The target is the ribosomal-processing cysteine protease Prp from Allobaculum, possibly one domain of it: MITVKTDLRSYISIKGHAGYAPAGQDIVCAAVSTLYETLKRALPKCVVKAITENEKASVIKITPDPIIRWREEEEARDYLNFFLSGIQGIERTYPQYVQLKIGRA

The starting binder is a nanobody of 118 residues: ELQLVESGGGLVQAGGSLTVSCAASGFTIKKHEVGWSRQAPGKERELVAYIFSEGLILYEDTVKGRFTISRDNAKNTLYLQMNSLKPEDTAMYYCARLESRRSGKDYWGQGTQVTVSG

Here is the predicted structure of the unmutated complex.
């Protein structure tokens, strides 16, 4: 099971494995990975505080920097919402393999 | 002037249902990330249910399937329908608008008390 967790503004974490199919054939893992990698590419560099990736989790932290311009903040929000909508779509189709949760880090 | 005013809290028996409301003024709820958080005595405030401007809805795990968030954009009002209530749902329920800009702050109402007797 993949668990995607967020506080809706300052972080996203992705933990676990779908276990839908063997490595290289797991369309659920591929879908989540594509959304995650697309989010990483889309987020303005100035809003990304940290990215931590290891065998347990992938975590993106978004900076609360007061110098960041309104346009970059709005873009980050839009990309985050787009990512979360994609994850929710996968969760609805494969609820035993992906869960989307809200909460604090 | 930005305001969030909760109402509809009360005492209910376990297994019962309750709807709380949040009237918003000074902004359009459809254009923002709005929702409900709650705080039980001695505990940290927790996210309960949130709805995004695009219609994405997220629930905390323990309320998923029991609670339903909705909005009436014509009345600029947010609702939380709570079914199958449990004593652990007892809390002050706050309407909130989450601020996406890091230089801003979240906006909160005064809260409405929900008490579930077991």
């Amino acid at each position: 099971m993949i668990t995607v967790k967020t506080d809706l503004r300052s972080y996203i974490s992705i933990k676990g494995h779908a276990g839908y199919a063997p490595a290289g054939q797991d369309i659920v893992c591929a879908a989540v990975s594509t959304l995650y990698e697309t989010l990483k590419r889309a987020l303005p560099k100035c809003v990304v505080k940290a990215i931590t990736e290891n065998e347990k989790a992938s975590v993106i932290k978004i900076t609360p920097d007061p110098i960041i311009r309104w346009r970059e903040e709005e873009e980050a929000r839009d990309y985050l919402n787009f990512f979360l909508s994609g994850i929710q779509g996968i969760e609805r189709t494969y609820p035993q393999y992906v869960q989307l949760k809200i909460g604090r880090a | 002037e930005l305001q969030l005013v909760e109402s509809g809290g009360g005492l209910v028996q376990a297994g019962g249902s309750l709807t709380v409301s949040c009237a918003a003024s000074g902004f359009t709820i459809k254009k923002h990330e709005v929702g409900w958080s709650r705080q039980a005595p001695g505990k940290e405030r927790e996210l309960v249910a949130y709805i995004f401007s695009e219609g994405l809805i997220l629930y905390e795990d323990t309320v998923k399937g029991r609670f339903t968030i909705s909005r009436d954009n014509a009345k600029n009002t947010l609702y939380l329908q709570m079914n199958s209530l449990k004593p652990e749902d007892t809390a002050m329920y706050y309407c909130a608008r989450l601020e996406s800009r890091r230089s801003g702050k979240d906006y909160w109402g005064q809260g409405t008390q929900v008490t579930v007797s077991g």

The site combines a helical face of the target, including Glu73, Arg77, Asn81 and Leu84, with a loop bearing Leu8 and Arg9 and a strand bearing Leu100 and Ile102. The nanobody, numbered sequentially rather than by an antibody scheme, meets it with all three CDR loops and part of its framework. All structures here are computed, and each verdict on binding is a prediction from a modeled interface, not a measurement.

The starting sequence is the first working design. R101N replaces a CDR3 arginine that rests against the target's Trp70 and Glu73. Predicted binding is essentially unchanged, and arginine stays. Asparagine still touches target Glu73 but leaves Trp70, suggesting that the tryptophan contact adds little here.

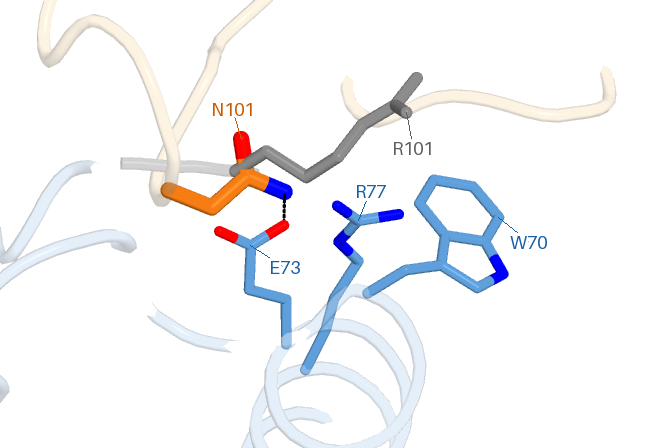
R101N is shown with the old side chain in gray, the new one in orange, and target Trp70, Glu73 and Arg77 in blue. Only one of the repeated predictions is pictured each time, with dashes for its possible hydrogen bonds; the discussion ignores those that don't recur across predictions.

L98E puts an acid in place of a CDR3 leucine that contacts target Leu8. The design underperforms in silico and is set aside. Its pose is uncertain, but a charge beside a nonpolar side chain would plausibly shed water without gaining a partner.

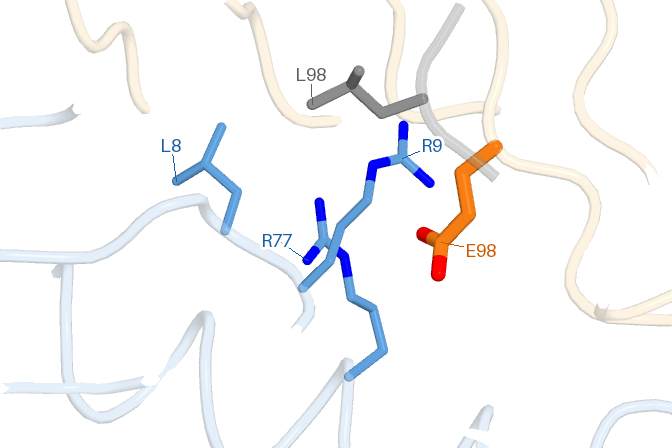
L98E is shown with target Leu8, Arg9 and Arg77.

Y50R/F52Y changes two aromatic residues in CDR2. Both touch target Leu8, and binder Phe52 also reaches target Asn81 and Leu84. The result is a predicted loss, so neither replacement is kept. No reliable pose emerges. Added polarity may disturb the cover over target Leu8, though the two effects cannot be separated.

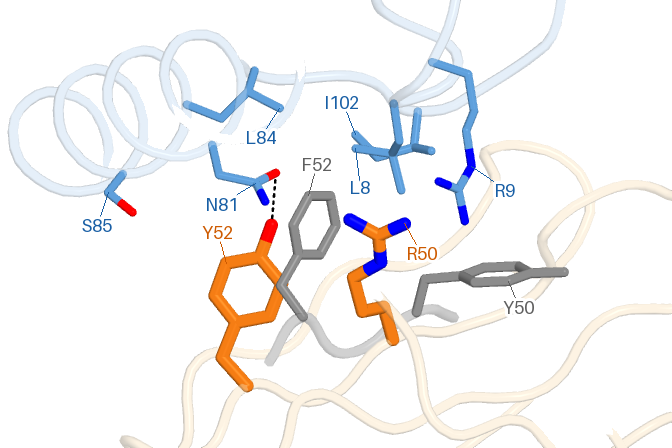
Y50R/F52Y is shown with target Leu8, Arg9, Asn81, Leu84, Ser85 and Ile102.

L98I exchanges the CDR3 leucine beside target Leu8 for its isomer. This design underperforms in silico, and leucine remains. The new contacts cannot be assigned, but since both glutamate and isoleucine fall short, the position probably depends on leucine's shape as well as its nonpolar character.

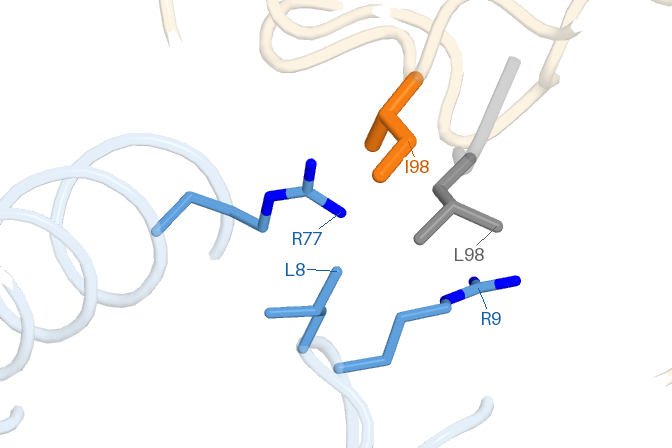
L98I is shown with target Leu8, Arg9 and Arg77.

S103K lengthens a CDR3 serine that only grazes target Pro66 and Glu73. The prediction is about level, and the working design stands. The lysine cannot be placed with confidence; the serine's marginal role may explain the tolerance.

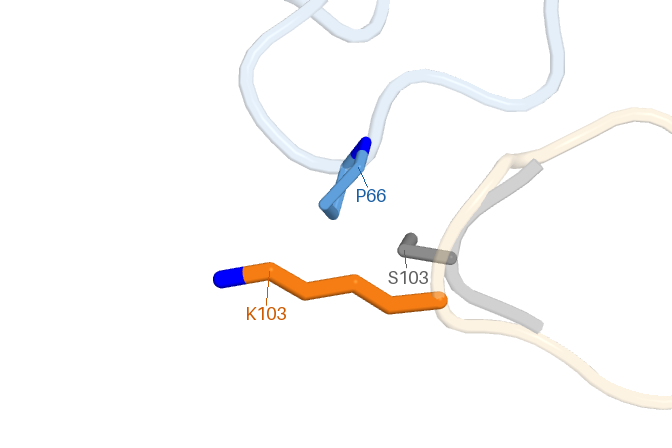
S103K is laid onto the earlier design's pose beside target Pro66.

L58I/R102S alters a CDR2 leucine lying against target Leu100 and Ile102, and a CDR3 arginine lying against target Thr63 and Pro64. There is no clear predicted gain or loss, and the pair is dropped. The pose is unresolved, but neither original side chain appears essential, unless their effects cancel.

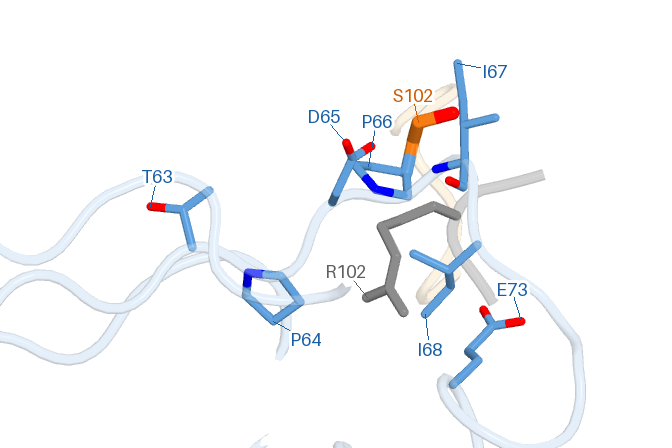
R102S is shown with target Thr63 through Ile68 and Glu73.

R102L gives leucine to the same CDR3 position, where arginine meets target Thr63 and Pro64. The predicted gain is large, and this becomes the working design. The leucine settles among target Arg9, Ile62, Ala76 and Arg77. Nearby, binder Leu98 now touches target Arg77, binder Glu99 forms a backbone hydrogen bond to that arginine, and binder Ser100 hydrogen-bonds to target Glu74. Leucine probably suits a recess lined by nonpolar groups and arginine stems, where another positive charge would be unwelcome.

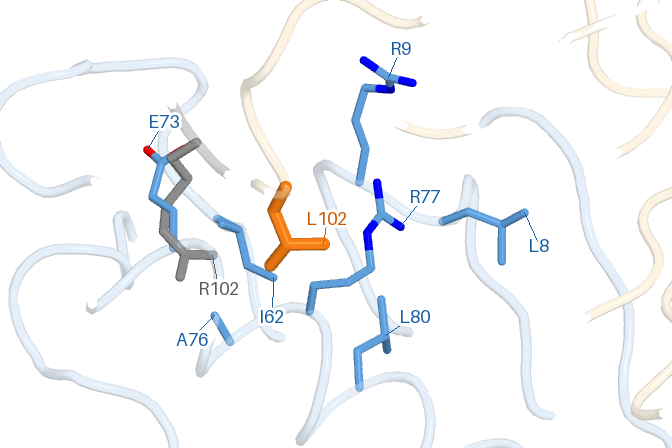
R102L is shown with the old binder laid onto the new pose, near target Arg9, Ile62, Ala76 and Arg77.

L56Q places an amide where a CDR2 leucine touches target Leu84, Ser85 and Gln88. A large predicted loss follows, and leucine is retained. Glutamine hydrogen-bonds to target Gln88 and the backbone of Leu84, while binder Arg101 gains a salt bridge to target Glu73. These polar links apparently cannot repay the loss of nonpolar contact with target Leu84.

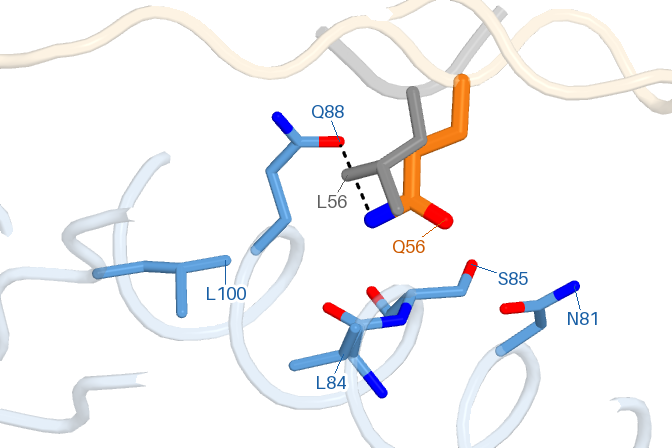
L56Q is shown with target Asn81, Leu84, Ser85 and Gln88.

Y59N/D106W replaces a CDR2 tyrosine that brushes target Lys101 and Ile102, and a CDR3 aspartate that forms a salt bridge with target Arg9. The design underperforms by a wide margin in silico and is discarded. It has no dependable pose. Tryptophan cannot preserve the salt bridge, but either replacement could be responsible.

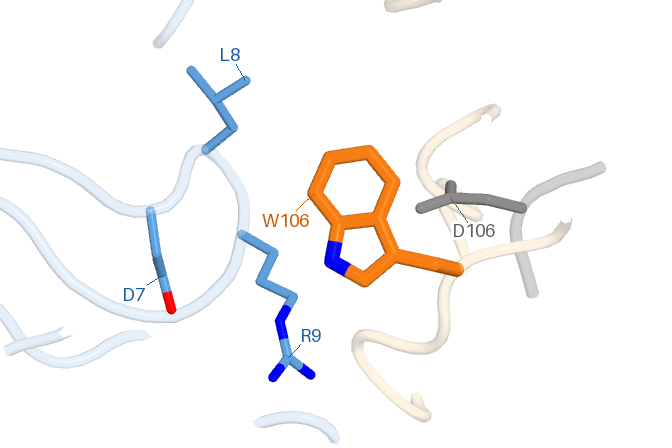
D106W is shown with target Asp7, Leu8 and Arg9.

E33M/G55D spans CDR1 and CDR2. Binder Glu33, originally paired with target Arg77, only skims target Asn81 in the working design, and binder Gly55 has no stable contact. The design outperforms in silico, and both replacements are carried forward. Methionine lies against target Arg77, and the aspartate makes a backbone hydrogen bond to target Arg92. Binder Leu56 gains contact with target Asn81, and binder Arg101 pairs with target Glu73, while binder Phe52, Leu98 and Leu102 release target Leu84, Arg77 and Ile62, respectively. Exchanging an underused charge for nonpolar contact may help, but this comparison credits only the pair.

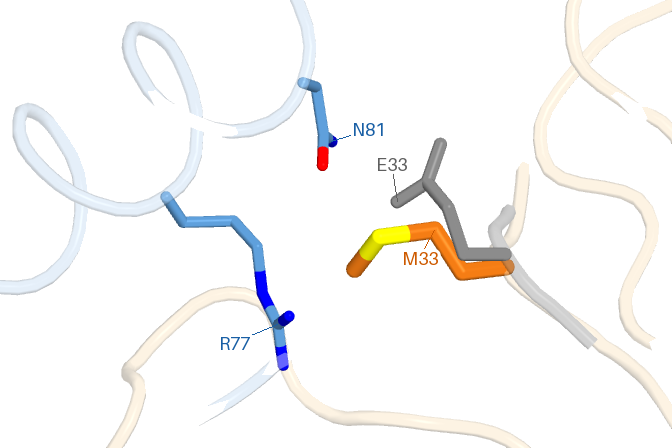
E33M is shown with target Arg77 and Asn81.

M33F substitutes a ring for the methionine resting on target Arg77. The outcome is a predicted loss, so methionine stays. Phenylalanine touches target Leu8 and Asn81 instead; binder Phe52 loses both of those contacts, and framework Leu47 loses target Leu8. The rigid ring seems to compete with its neighbors for the same surface.

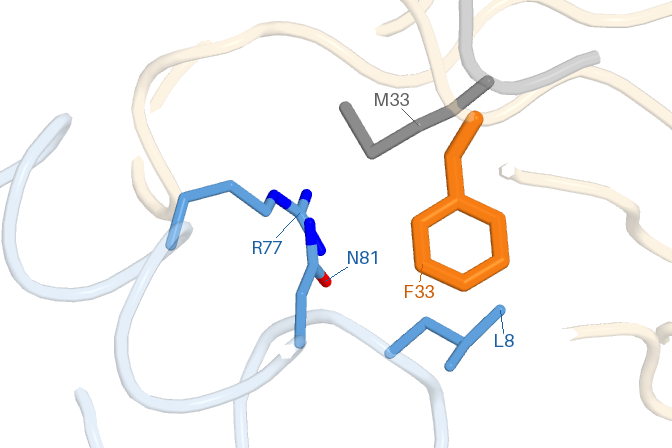
M33F is shown with target Leu8, Arg77 and Asn81.

F52T shrinks the CDR2 residue that covers target Leu8 and Asn81. The predicted loss is large, and the replacement is rejected. Threonine makes no lasting contact, binder Leu56 leaves target Asn81, and binder Arg101 loses its salt bridge. Although binder Met33 and Leu58 now reach target Leu8, the aromatic ring's bulk appears necessary to fill this space.

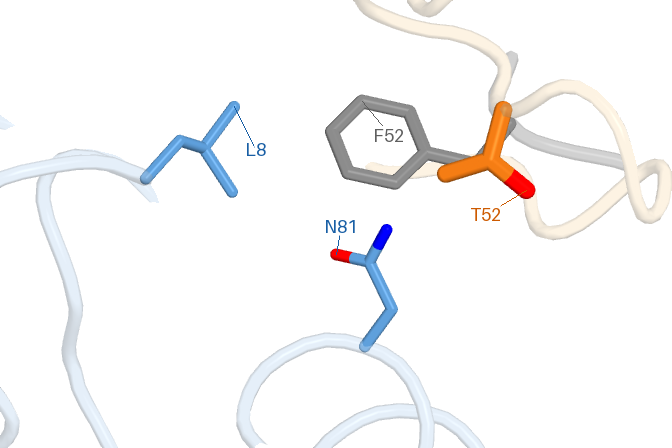
F52T is shown with target Leu8 and Asn81.

E99P introduces proline at a CDR3 position that makes a backbone hydrogen bond to target Arg77. Predicted binding holds steady, and glutamate is kept. Proline preserves that bond and touches target Arg9. Elsewhere, CDR2 gains polar links to target Arg92, and binder Met33 moves from target Arg77 to Leu8, which binder Leu47 and Phe52 vacate. These shifts may offset one another, with the backbone mattering more than the side chain at this position.

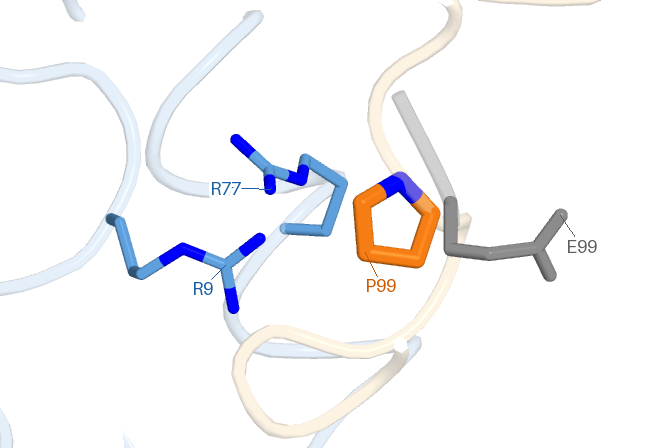
E99P is shown with target Arg9 and Arg77.

S100R replaces the CDR3 serine that hydrogen-bonds to target Glu74. It brings a predicted gain and joins the working design. Arginine lies along target Glu74 and Arg77 and forms salt bridges with Glu74 and Asp78, while binder Leu58 picks up target Leu8. Its length and charge likely let it engage two acids a helical turn apart.

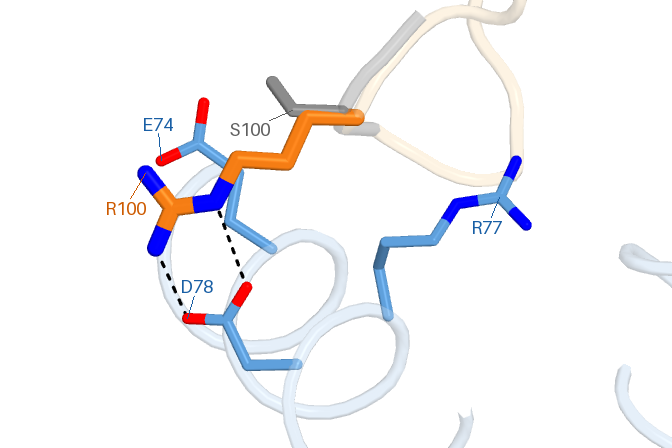
S100R is shown with target Glu74, Arg77 and Asp78.

M33D puts a short acid where the CDR1 methionine meets target Arg77. The design underperforms in silico and is not pursued. Aspartate hydrogen-bonds to target Asn81 instead of pairing with the arginine. Binder Arg100 also loses target Arg77, and binder Leu58 loses target Leu8. Taken with the phenylalanine result, this suggests a preference for a flexible, nonpolar chain.

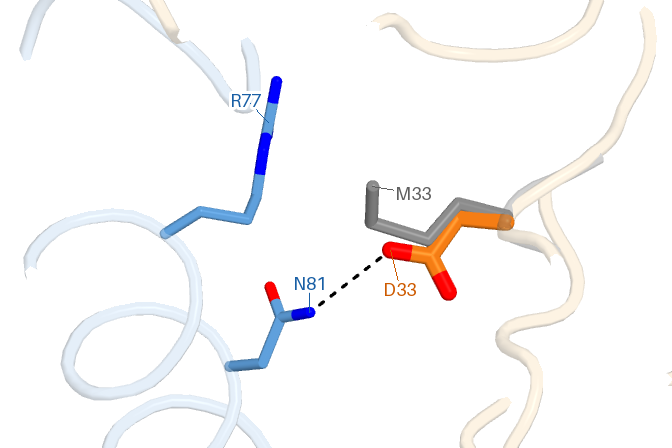
M33D is shown with target Arg77 and Asn81.

M33E/L102R restores two starting residues. The methionine touches target Arg77, while the leucine sits against target Arg9 and Arg77 and makes backbone hydrogen bonds to Arg9 and Glu73. A large predicted loss leaves the working design in place. Glutamate forms a salt bridge with target Arg77 and a hydrogen bond to Asn81, but the new arginine only grazes its surroundings. Binder Tyr50 and Leu58 lose target Leu8, and binder Phe52 loses target Asn81. Removing the leucine probably contributes, given the earlier effect of R102L alone.

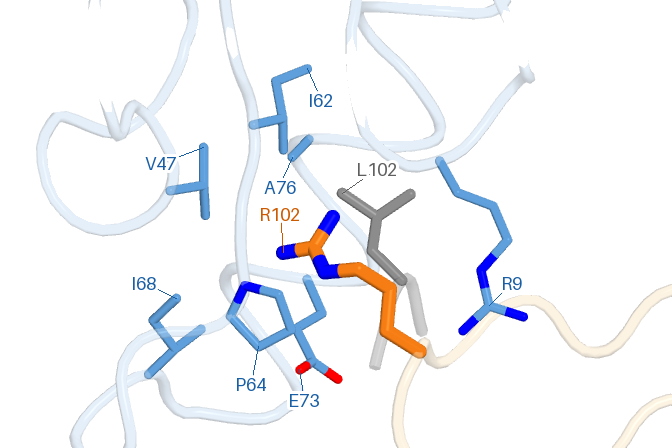
L102R is shown with target Arg9, Val47, Ile62, Pro64, Ile68 and Glu73.

L56T/Y59L alters two CDR2 residues: a leucine touching target Asn81 and Leu84, and a tyrosine now hydrogen-bonded, backbone to backbone, with target Ile102. In silico the design underperforms heavily, and neither replacement is adopted. Threonine hydrogen-bonds to target Ser85, the new leucine scarcely reaches target Ile102, and binder Asp55 gains a backbone hydrogen bond to target Arg92. As with L56Q, trading nonpolar contact for a hydrogen bond may be costly, though the lost link to the strand could matter too.

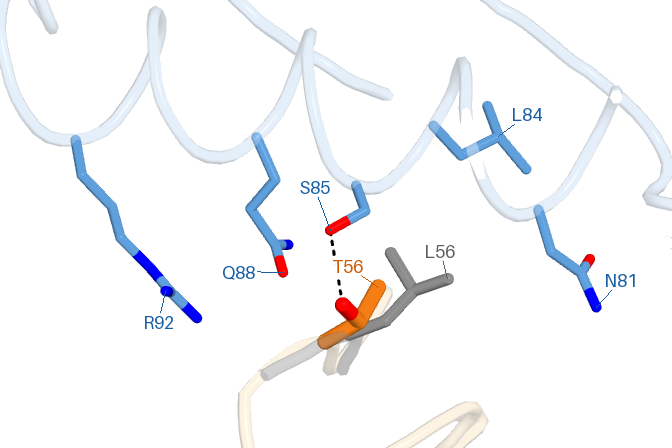
L56T is shown with target Asn81, Leu84, Ser85, Gln88 and Arg92.

K30S shortens a CDR1 lysine that has no persistent contact with the target. The prediction hardly moves, and lysine stays. Serine likewise finds no partner, as expected of a position outside the interface.

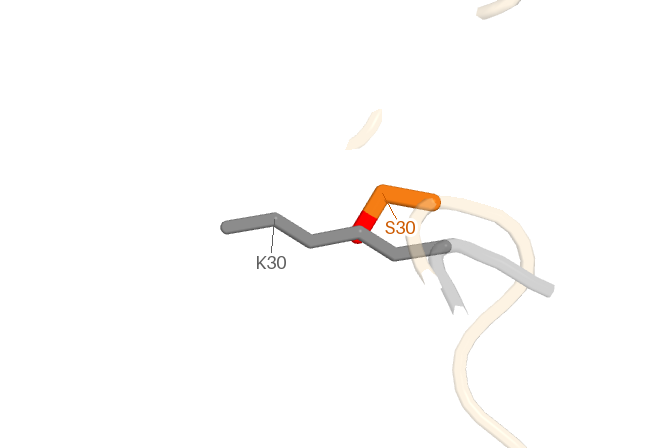
K30S is shown with no target residue close enough to be drawn.

The best design overall carries E33M/G55D/S100R/R102L. It far outperforms the starting nanobody in silico, and its interface is modeled with confidence. Its sequence is: ELQLVESGGGLVQAGGSLTVSCAASGFTIKKHMVGWSRQAPGKERELVAYIFSEDLILYEDTVKGRFTISRDNAKNTLYLQMNSLKPEDTAMYYCARLERRLSGKDYWGQGTQVTVSG

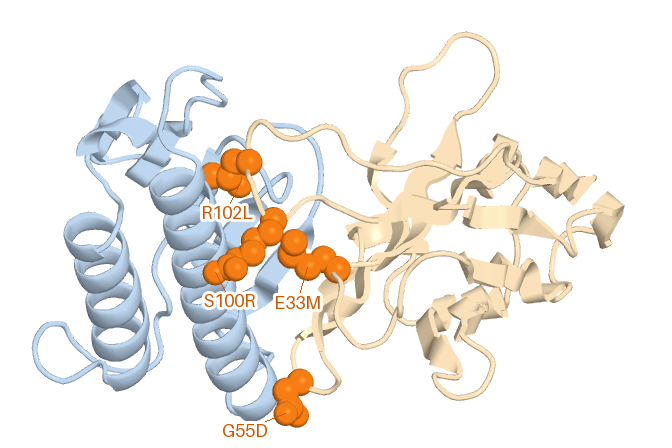
The final complex is shown with the target in pale blue, the binder in pale orange, and the side chains that differ from the start as orange spheres.

The predictions favor a binder that surrounds target Leu8 with nonpolar and aromatic side chains, here binder Leu47, Tyr50, Phe52, Leu58 and Leu98, and that holds binder Leu56 against target Leu84. Around target Arg77, they favor leucine at binder position 102, flexible methionine at 33, and arginine at 100 to reach target Glu74 and Asp78. Backbone hydrogen bonds from CDR2 and CDR3 complete the modeled interface, along with salt bridges from binder Glu44, Asp61 and Lys64 to target Arg104, Lys101 and Glu91, respectively.

Binder positions 30, 99, 101 and 103 tolerate the replacements tried. The predictions disfavor a small residue at binder position 52, a polar one at 56, glutamate or isoleucine at 98, aspartate or phenylalanine at 33, and arginine at 102. On this target, an added hydrogen bond is generally not expected to make up for the loss of a well-fitted nonpolar side chain.